# Shaping a nanobody against a bacterial GYD domain protein

The target is a bacterial GYD domain-containing protein. The site considered here pairs a helix face, made of acidic and hydrophobic side chains, with a loop that runs into a strand.

Target sequence: MKWSVSVVAEGDRETTLDEIVALADAVATMSGIASGYGSMSYGAQMVIEAISADAAVEIAVPAFIQAAATANLPSWPVTRAEVIGEEQDMLDEE

The binder is a 123-residue nanobody, which starts as: DVQLVESGGGLVQPGGSLRLSCAASGRTFSIKAMGWFRQAPGKEREFIGAILVRVGITYYALSEKGRFTISRDNSKNTLYLQMNSLRPEDTAVYYCAADRRYYISKRGDYAYWGQGTLVTVSS

Predicted starting complex, target first:
Amino acid sequence: MKWSVSVVAEGDRETTLDEIVALADAVATMSGIASGYGSMSYGAQMVIEAISADAAVEIAVPAFIQAAATANLPSWPVTRAEVIGEEQDMLDEE
Amino acid sequence: DVQLVESGGGLVQPGGSLRLSCAASGRTFSIKAMGWFRQAPGKEREFIGAILVRVGITYYALSEKGRFTISRDNSKNTLYLQMNSLRPEDTAVYYCAADRRYYISKRGDYAYWGQGTLVTVSS
Repeated sequence: MKWSVSVVAEGDRETTLDEIVALADAVATMSGIASGYGSMSYGAQMVIEAISADAAVEIAVPAFIQAAATANLPSWPVTRAEVIGEEQDMLDEE
Repeated sequence: DVQLVESGGGLVQPGGSLRLSCAASGRTFSIKAMGWFRQAPGKEREFIGAILVRVGITYYALSEKGRFTISRDNSKNTLYLQMNSLRPEDTAVYYCAADRRYYISKRGDYAYWGQGTLVTVSS
């Protein structure tokens, strides 16, 4: 099953366009979208394969942290994670 | 439902340390975030810090950086606040909060609250 997971980290300064572009490149392999330009945060939506919504968050958060590190973003703590959509549970299709 | 009970408050001298506990009971499997707040007499409730439970990510208010540590014992469903280098300004009622969302709310938009434990820092 695939889940769309949104993860946000918050810090103490505004993010730059270059930082958000670098994050977008780092999450592209997870069909990811980056956001947060001009705010005190950076975030991404990522497609995560997992057996449940909670499992998807547990995978997405470390992957997001690694993507942010790859993009040379500041190491800010995650403050929000949310499953914002799921590909259908194929077992329940009628 | 979820119930939260704080403990460990009391009187402590300036420079001392204190560890607060928040025991969660009921439907605790649904808790995704927990946090600590405090309220001194005549002041607004102040965010101390929070944790995203299942992923272990902590967030602290900037003013408390370095003196307070949040941790959790998953086997006991208990949140801790370790407070070091205590000052008279830390005197307040300390509250534990929890929510079913992976969301750290500095304003206190949490579904569940304890009744608080009093910490007094005085010589």

Every structure and outcome below is computed, and none comes from a binding measurement. Numbering is sequential along each chain, with no antibody scheme.

In the starting model, the nanobody's Lys32 in CDR1 and Arg54 in CDR2 form salt bridges with Asp54 and Glu58 of the target helix, respectively. Other CDR2 side chains rest against the helix, loop and strand, while CDR3 forms backbone hydrogen bonds with the strand. Each mutant is made from the template, meaning the best design so far, and compared with it. All replacements are in the nanobody.

1. What does Y102T do in CDR3? It is predicted to impair binding severely. Tyr102 lies against target Val57 and Ala81, hydrogen-bonds to Asp54 and pairs with the backbone of Ala81. With threonine, the nanobody cannot be placed reliably, perhaps because so short a side chain cannot span strand and helix.

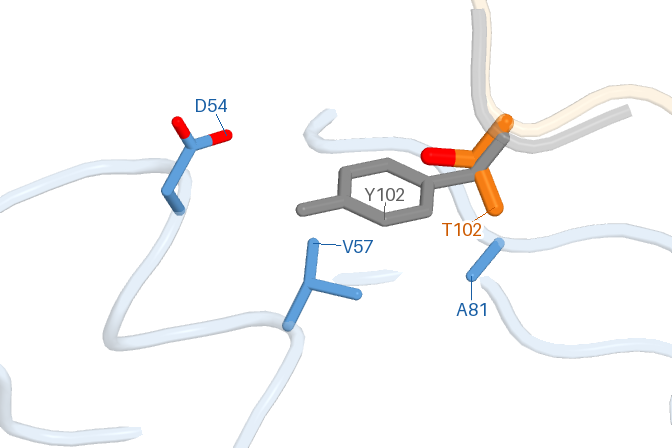
Y102T laid onto the template's pose near target Asp54, Val57 and Ala81, with the old side chain gray, the new one orange and target residues blue. In every panel, a dashed line is a polar contact in that particular model; only those that persist from model to model count as bonds in the text.

2. How does I57M fare in CDR2? It is predicted to be highly damaging. Ile57 touches target Val61 and Val78, whereas the mutant has no dependable binding arrangement. Methionine is also hydrophobic, so isoleucine's compact, branched shape may be what matters.

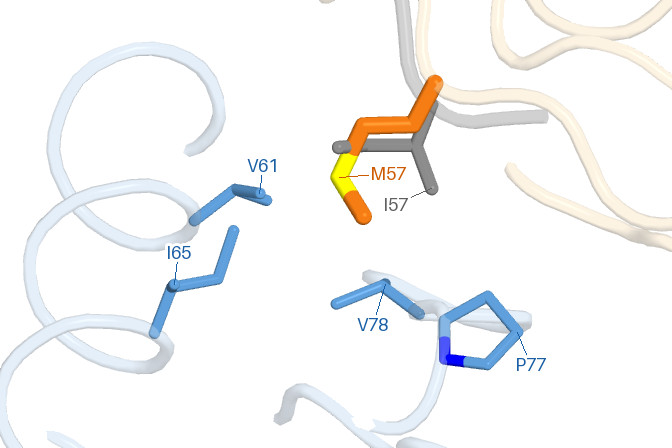
I57M laid onto the template's pose, with target Val61, Ile65, Pro77 and Val78.

3. What happens with Y59Q, also in CDR2? Binding is predicted to weaken greatly. The Tyr59 ring rests on target Pro77 and Thr79, and with glutamine the modelled complex becomes uncertain. A flexible amide may be a poor partner for that surface.

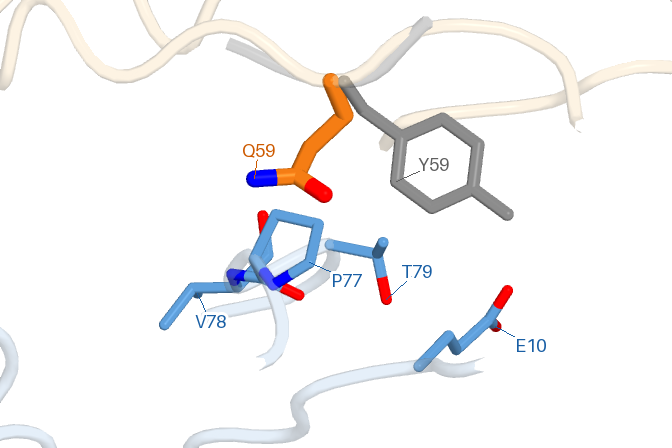
Y59Q overlaid on the template's pose, with target Glu10, Pro77, Val78 and Thr79.

4. What comes of V55L in CDR2? It is predicted to improve binding, and this mutant becomes the template. Leucine meets the same target helix residues as valine, Glu58 and Val61, while the binder's Ile57 loses touch with Val61. The longer hydrophobic side chain may cover this patch more fully.

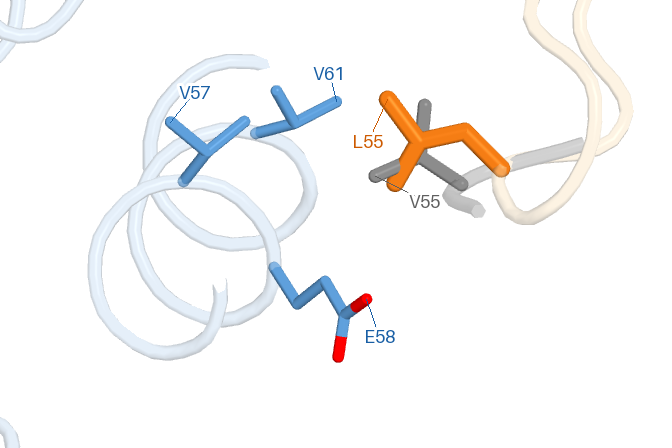
V55L beside target Val57, Glu58 and Val61.

5. How does I57T+Y103N, spanning CDR2 and CDR3, compare? The pair is predicted to weaken binding. Position 57 trades target Pro77 and Val78 for packing and a hydrogen bond with Glu58. Where Tyr103 leans on target Arg80, asparagine only grazes Thr79 and Arg80. The nanobody shifts, making new contacts with target Asp54 and Val61, but its Arg54 loses the salt bridge, Leu52 leaves Val78 and Leu55 leaves Val61. Neither replacement can be blamed alone.

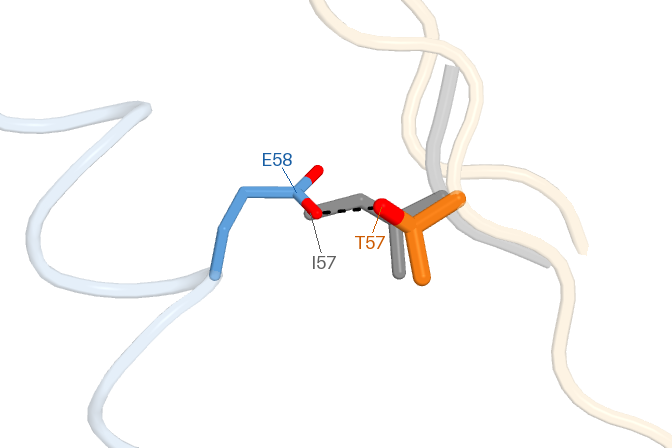
I57T near target Glu58, with the old binder laid onto the new pose.

6. What is the effect of K106H in CDR3? It is predicted to be very damaging. In the template, Lys106 forms a salt bridge with target Glu10, and the mutant finds no convincing placement. Histidine is shorter and mostly neutral, which would disfavor that bridge, though this need not be the cause.

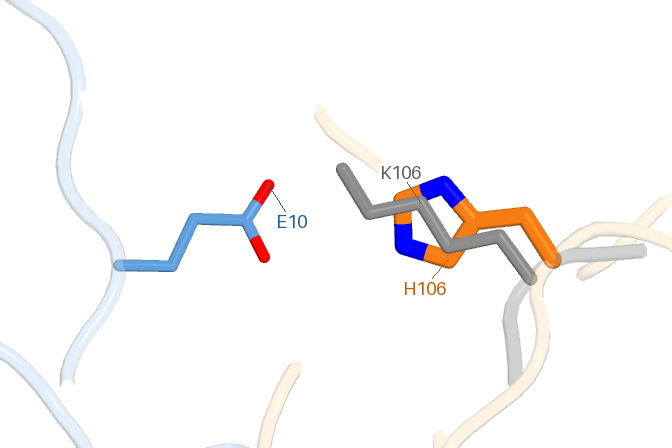
K106H laid onto the template's pose beside target Glu10.

7. What does Y102W bring? It is predicted to strengthen binding and joins V55L in the template. Tryptophan keeps the contacts with target Val57 and Ala81, including the backbone hydrogen bond, and adds packing against Asp54. Together with the threonine result, this suggests that a broad ring suits the space between helix and strand.

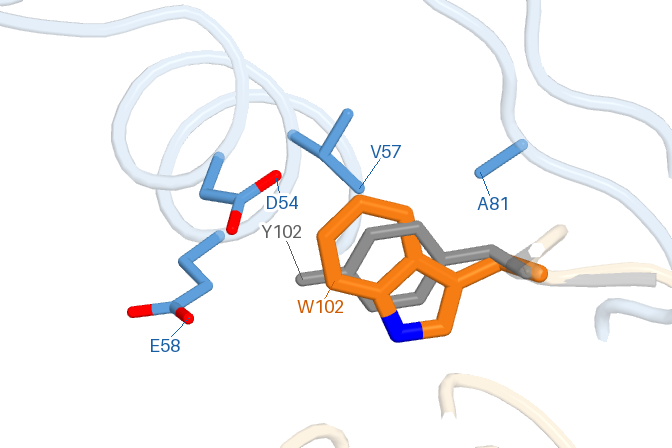
Y102W among target Asp54, Val57, Glu58 and Ala81.

8. How does L52M play out in CDR2? It is predicted to be tolerated, with no clear change, so the template keeps leucine. Leu52 touches only target Val78, while methionine also reaches Thr79 and Arg80. A wider footprint does not automatically make a better design.

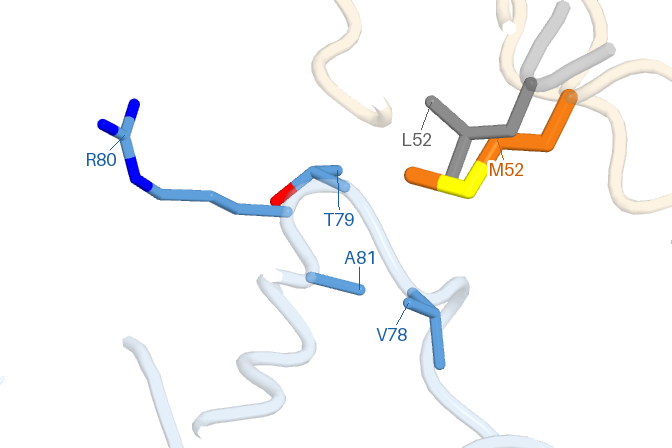
L52M alongside target Val78, Thr79, Arg80 and Ala81.

9. What follows from L55E? It is predicted to impair binding sharply. Leu55 sits against target Glu58 and Val61, and glutamate leaves the docking unresolved. A likely reason is that it brings negative charge to an acidic helix while removing hydrophobic cover from Val61.

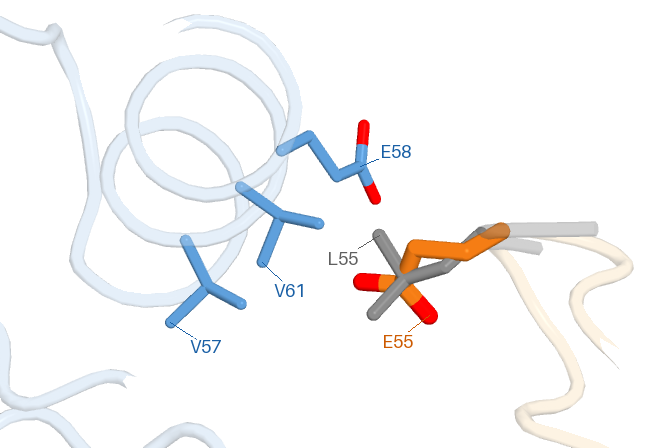
L55E overlaid on the template's pose, with target Val57, Glu58 and Val61.

10. What about I104L in CDR3? It is predicted to weaken binding greatly. The backbone hydrogen bond to target Thr79 survives, but the packing against that residue disappears. Binder Leu52 also loses target Val78, and Lys106 loses its bridge to Glu10. Since leucine and isoleucine are isomers, the fit appears to depend on precise shape.

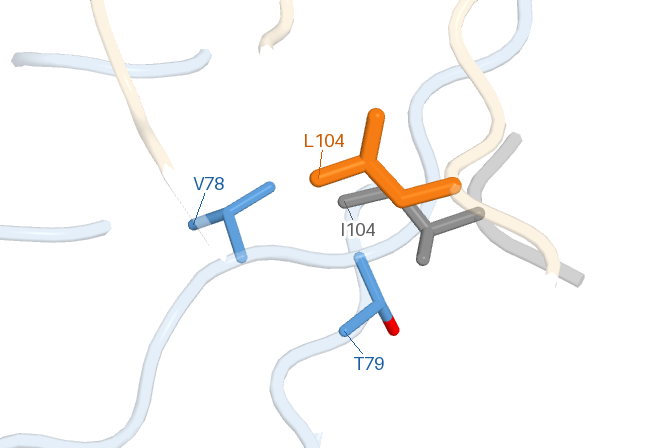
I104L next to target Val78 and Thr79.

11. Where does Y59V+W102F lead? The combination is predicted to be damaging. Val59 keeps target Pro77 but gives up Thr79, and Phe102 holds target Val57 and Ala81 but no longer reaches Asp54. The salt bridge from binder Lys106 goes too. Both side chains shrink, which may reduce the buried surface, but their effects cannot be separated.

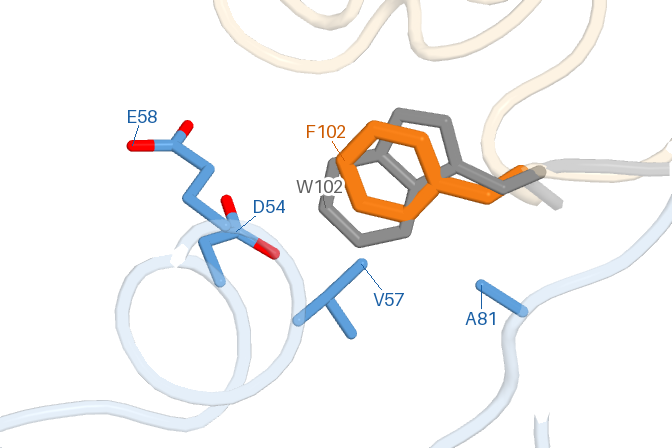
W102F with target Asp54, Val57, Glu58 and Ala81.

12. How does L52M+Y103N turn out? It is predicted to be advantageous, and both replacements enter the template. Met52 again extends from target Val78 to Thr79 and Arg80. Asn103 stays against Arg80 without the hydrogen bond that tyrosine makes, and binder Lys106 loses its bridge to Glu10. Because L52M alone is neutral on the same template, the gain seems to need Asn103, by itself or in partnership with Met52. The contacts do not show why.

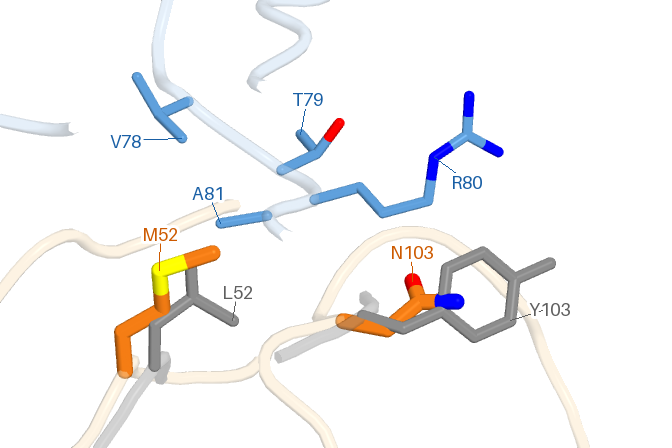
L52M+Y103N beside target Val78, Thr79, Arg80 and Ala81.

13. What does Y59S do? It is predicted to leave binding about the same, and the template retains tyrosine. Serine keeps target Pro77 but not Thr79, and binder Trp102 loses a contact it has in this template with Glu58. The ring thus looks dispensable here, so its loss alone may not explain the glutamine result on the starting design.

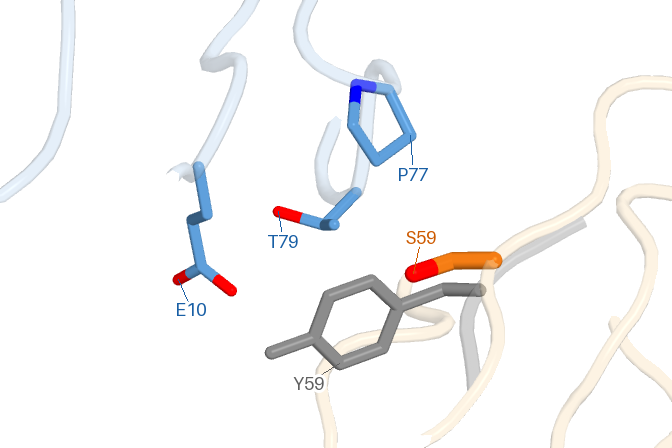
Y59S near target Glu10, Pro77 and Thr79.

14. How does K106W fare? It is predicted to impair binding severely. Neither lysine in this template nor the incoming tryptophan makes a persistent target contact, so the contacts offer no explanation. This also casts doubt on a lost salt bridge as the whole story for histidine.

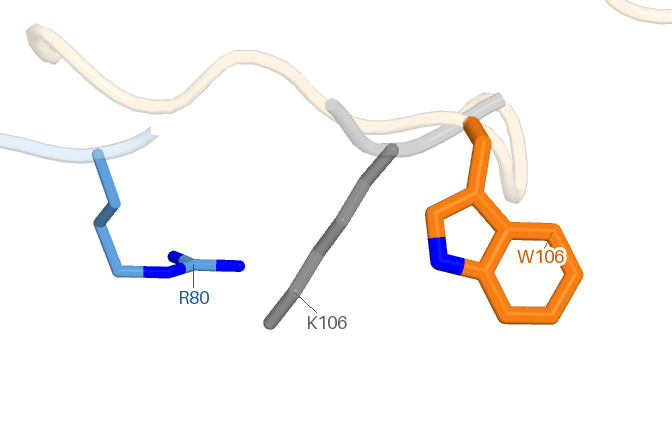
K106W shown with target Arg80.

15. What results from Y59I+I104V? The pair is predicted to be highly damaging. In the template, Tyr59 covers target Pro77 and Thr79, and Ile104 holds Thr79 through packing and a backbone hydrogen bond. The mutant yields no trustworthy complex. Trimming Ile104 is a plausible cause given I104L, but Y59I may contribute as well.

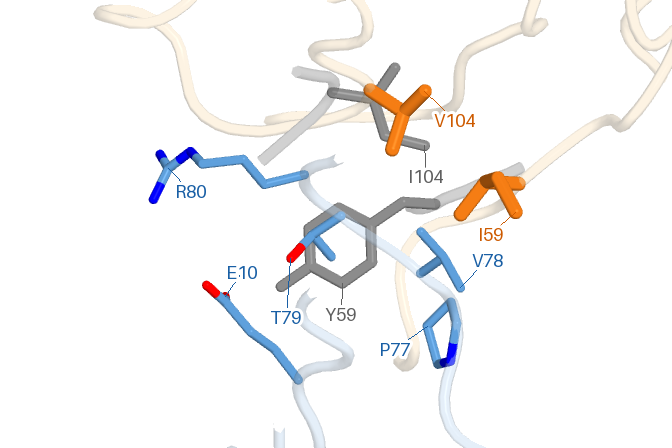
Y59I+I104V with target Glu10, Pro77, Val78, Thr79 and Arg80.

16. What is the effect of R54L in CDR2? Binding is predicted to weaken drastically. Binder Arg54 forms a salt bridge with target Glu58, and with leucine the nanobody's position is uncertain. The acidic helix probably favors a long, positively charged partner here.

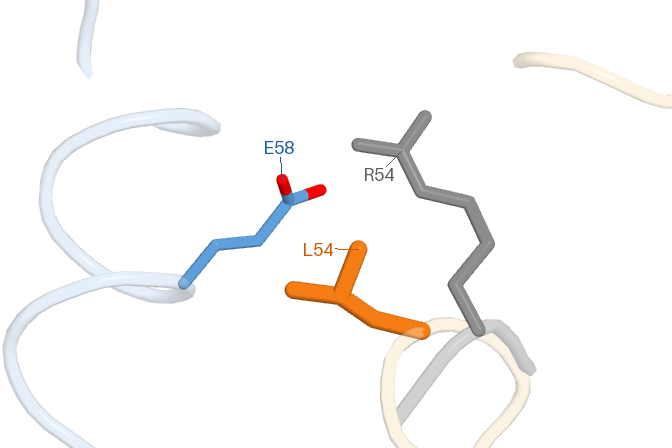
R54L laid onto the template's pose beside target Glu58.

The best design is mutant 12, which carries L52M+V55L+Y102W+Y103N. It is predicted to bind far better than the start, although confidence in its modelled interface is only moderate.

Its sequence is: DVQLVESGGGLVQPGGSLRLSCAASGRTFSIKAMGWFRQAPGKEREFIGAIMVRLGITYYALSEKGRFTISRDNSKNTLYLQMNSLRPEDTAVYYCAADRRWNISKRGDYAYWGQGTLVTVSS

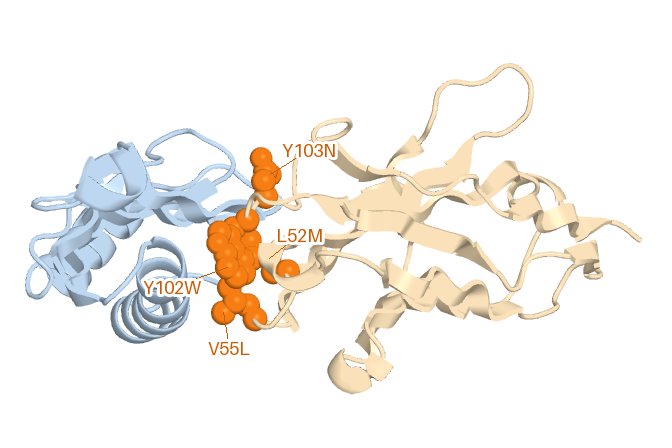
The whole final complex, with the target pale blue, the binder pale orange and the side chains that differ from the start as orange spheres.

So what does this target want from a binder? Along the helix, the predictions favor positive charges facing the acids and hydrophobic bulk facing the valines. Binder Arg54 pairs with target Glu58, and Lys32, which is never varied, pairs with Asp54. Leucine at binder position 55 covers target Val61, while tryptophan at 102 spans Val57, Glu58 and the strand's Ala81.

Along the loop and strand, the favored design has backbone hydrogen bonds from binder Trp102 and Ile104 to target Ala81 and Thr79. Isoleucine is preferred at both 57 and 104, against target Val78 and Thr79 respectively, and Met52 is favored in combination with Asn103 around target Arg80. Binder position 59, over target Pro77, accepts tyrosine or serine.

The predictions argue against an acid at 55, a small side chain at 102, glutamine at 59 and loss of the charge at 54. They also favor keeping Lys106 over histidine or tryptophan, for unclear reasons. Even mild-looking replacements deserve caution, since I57M and I104L each carry a large predicted cost.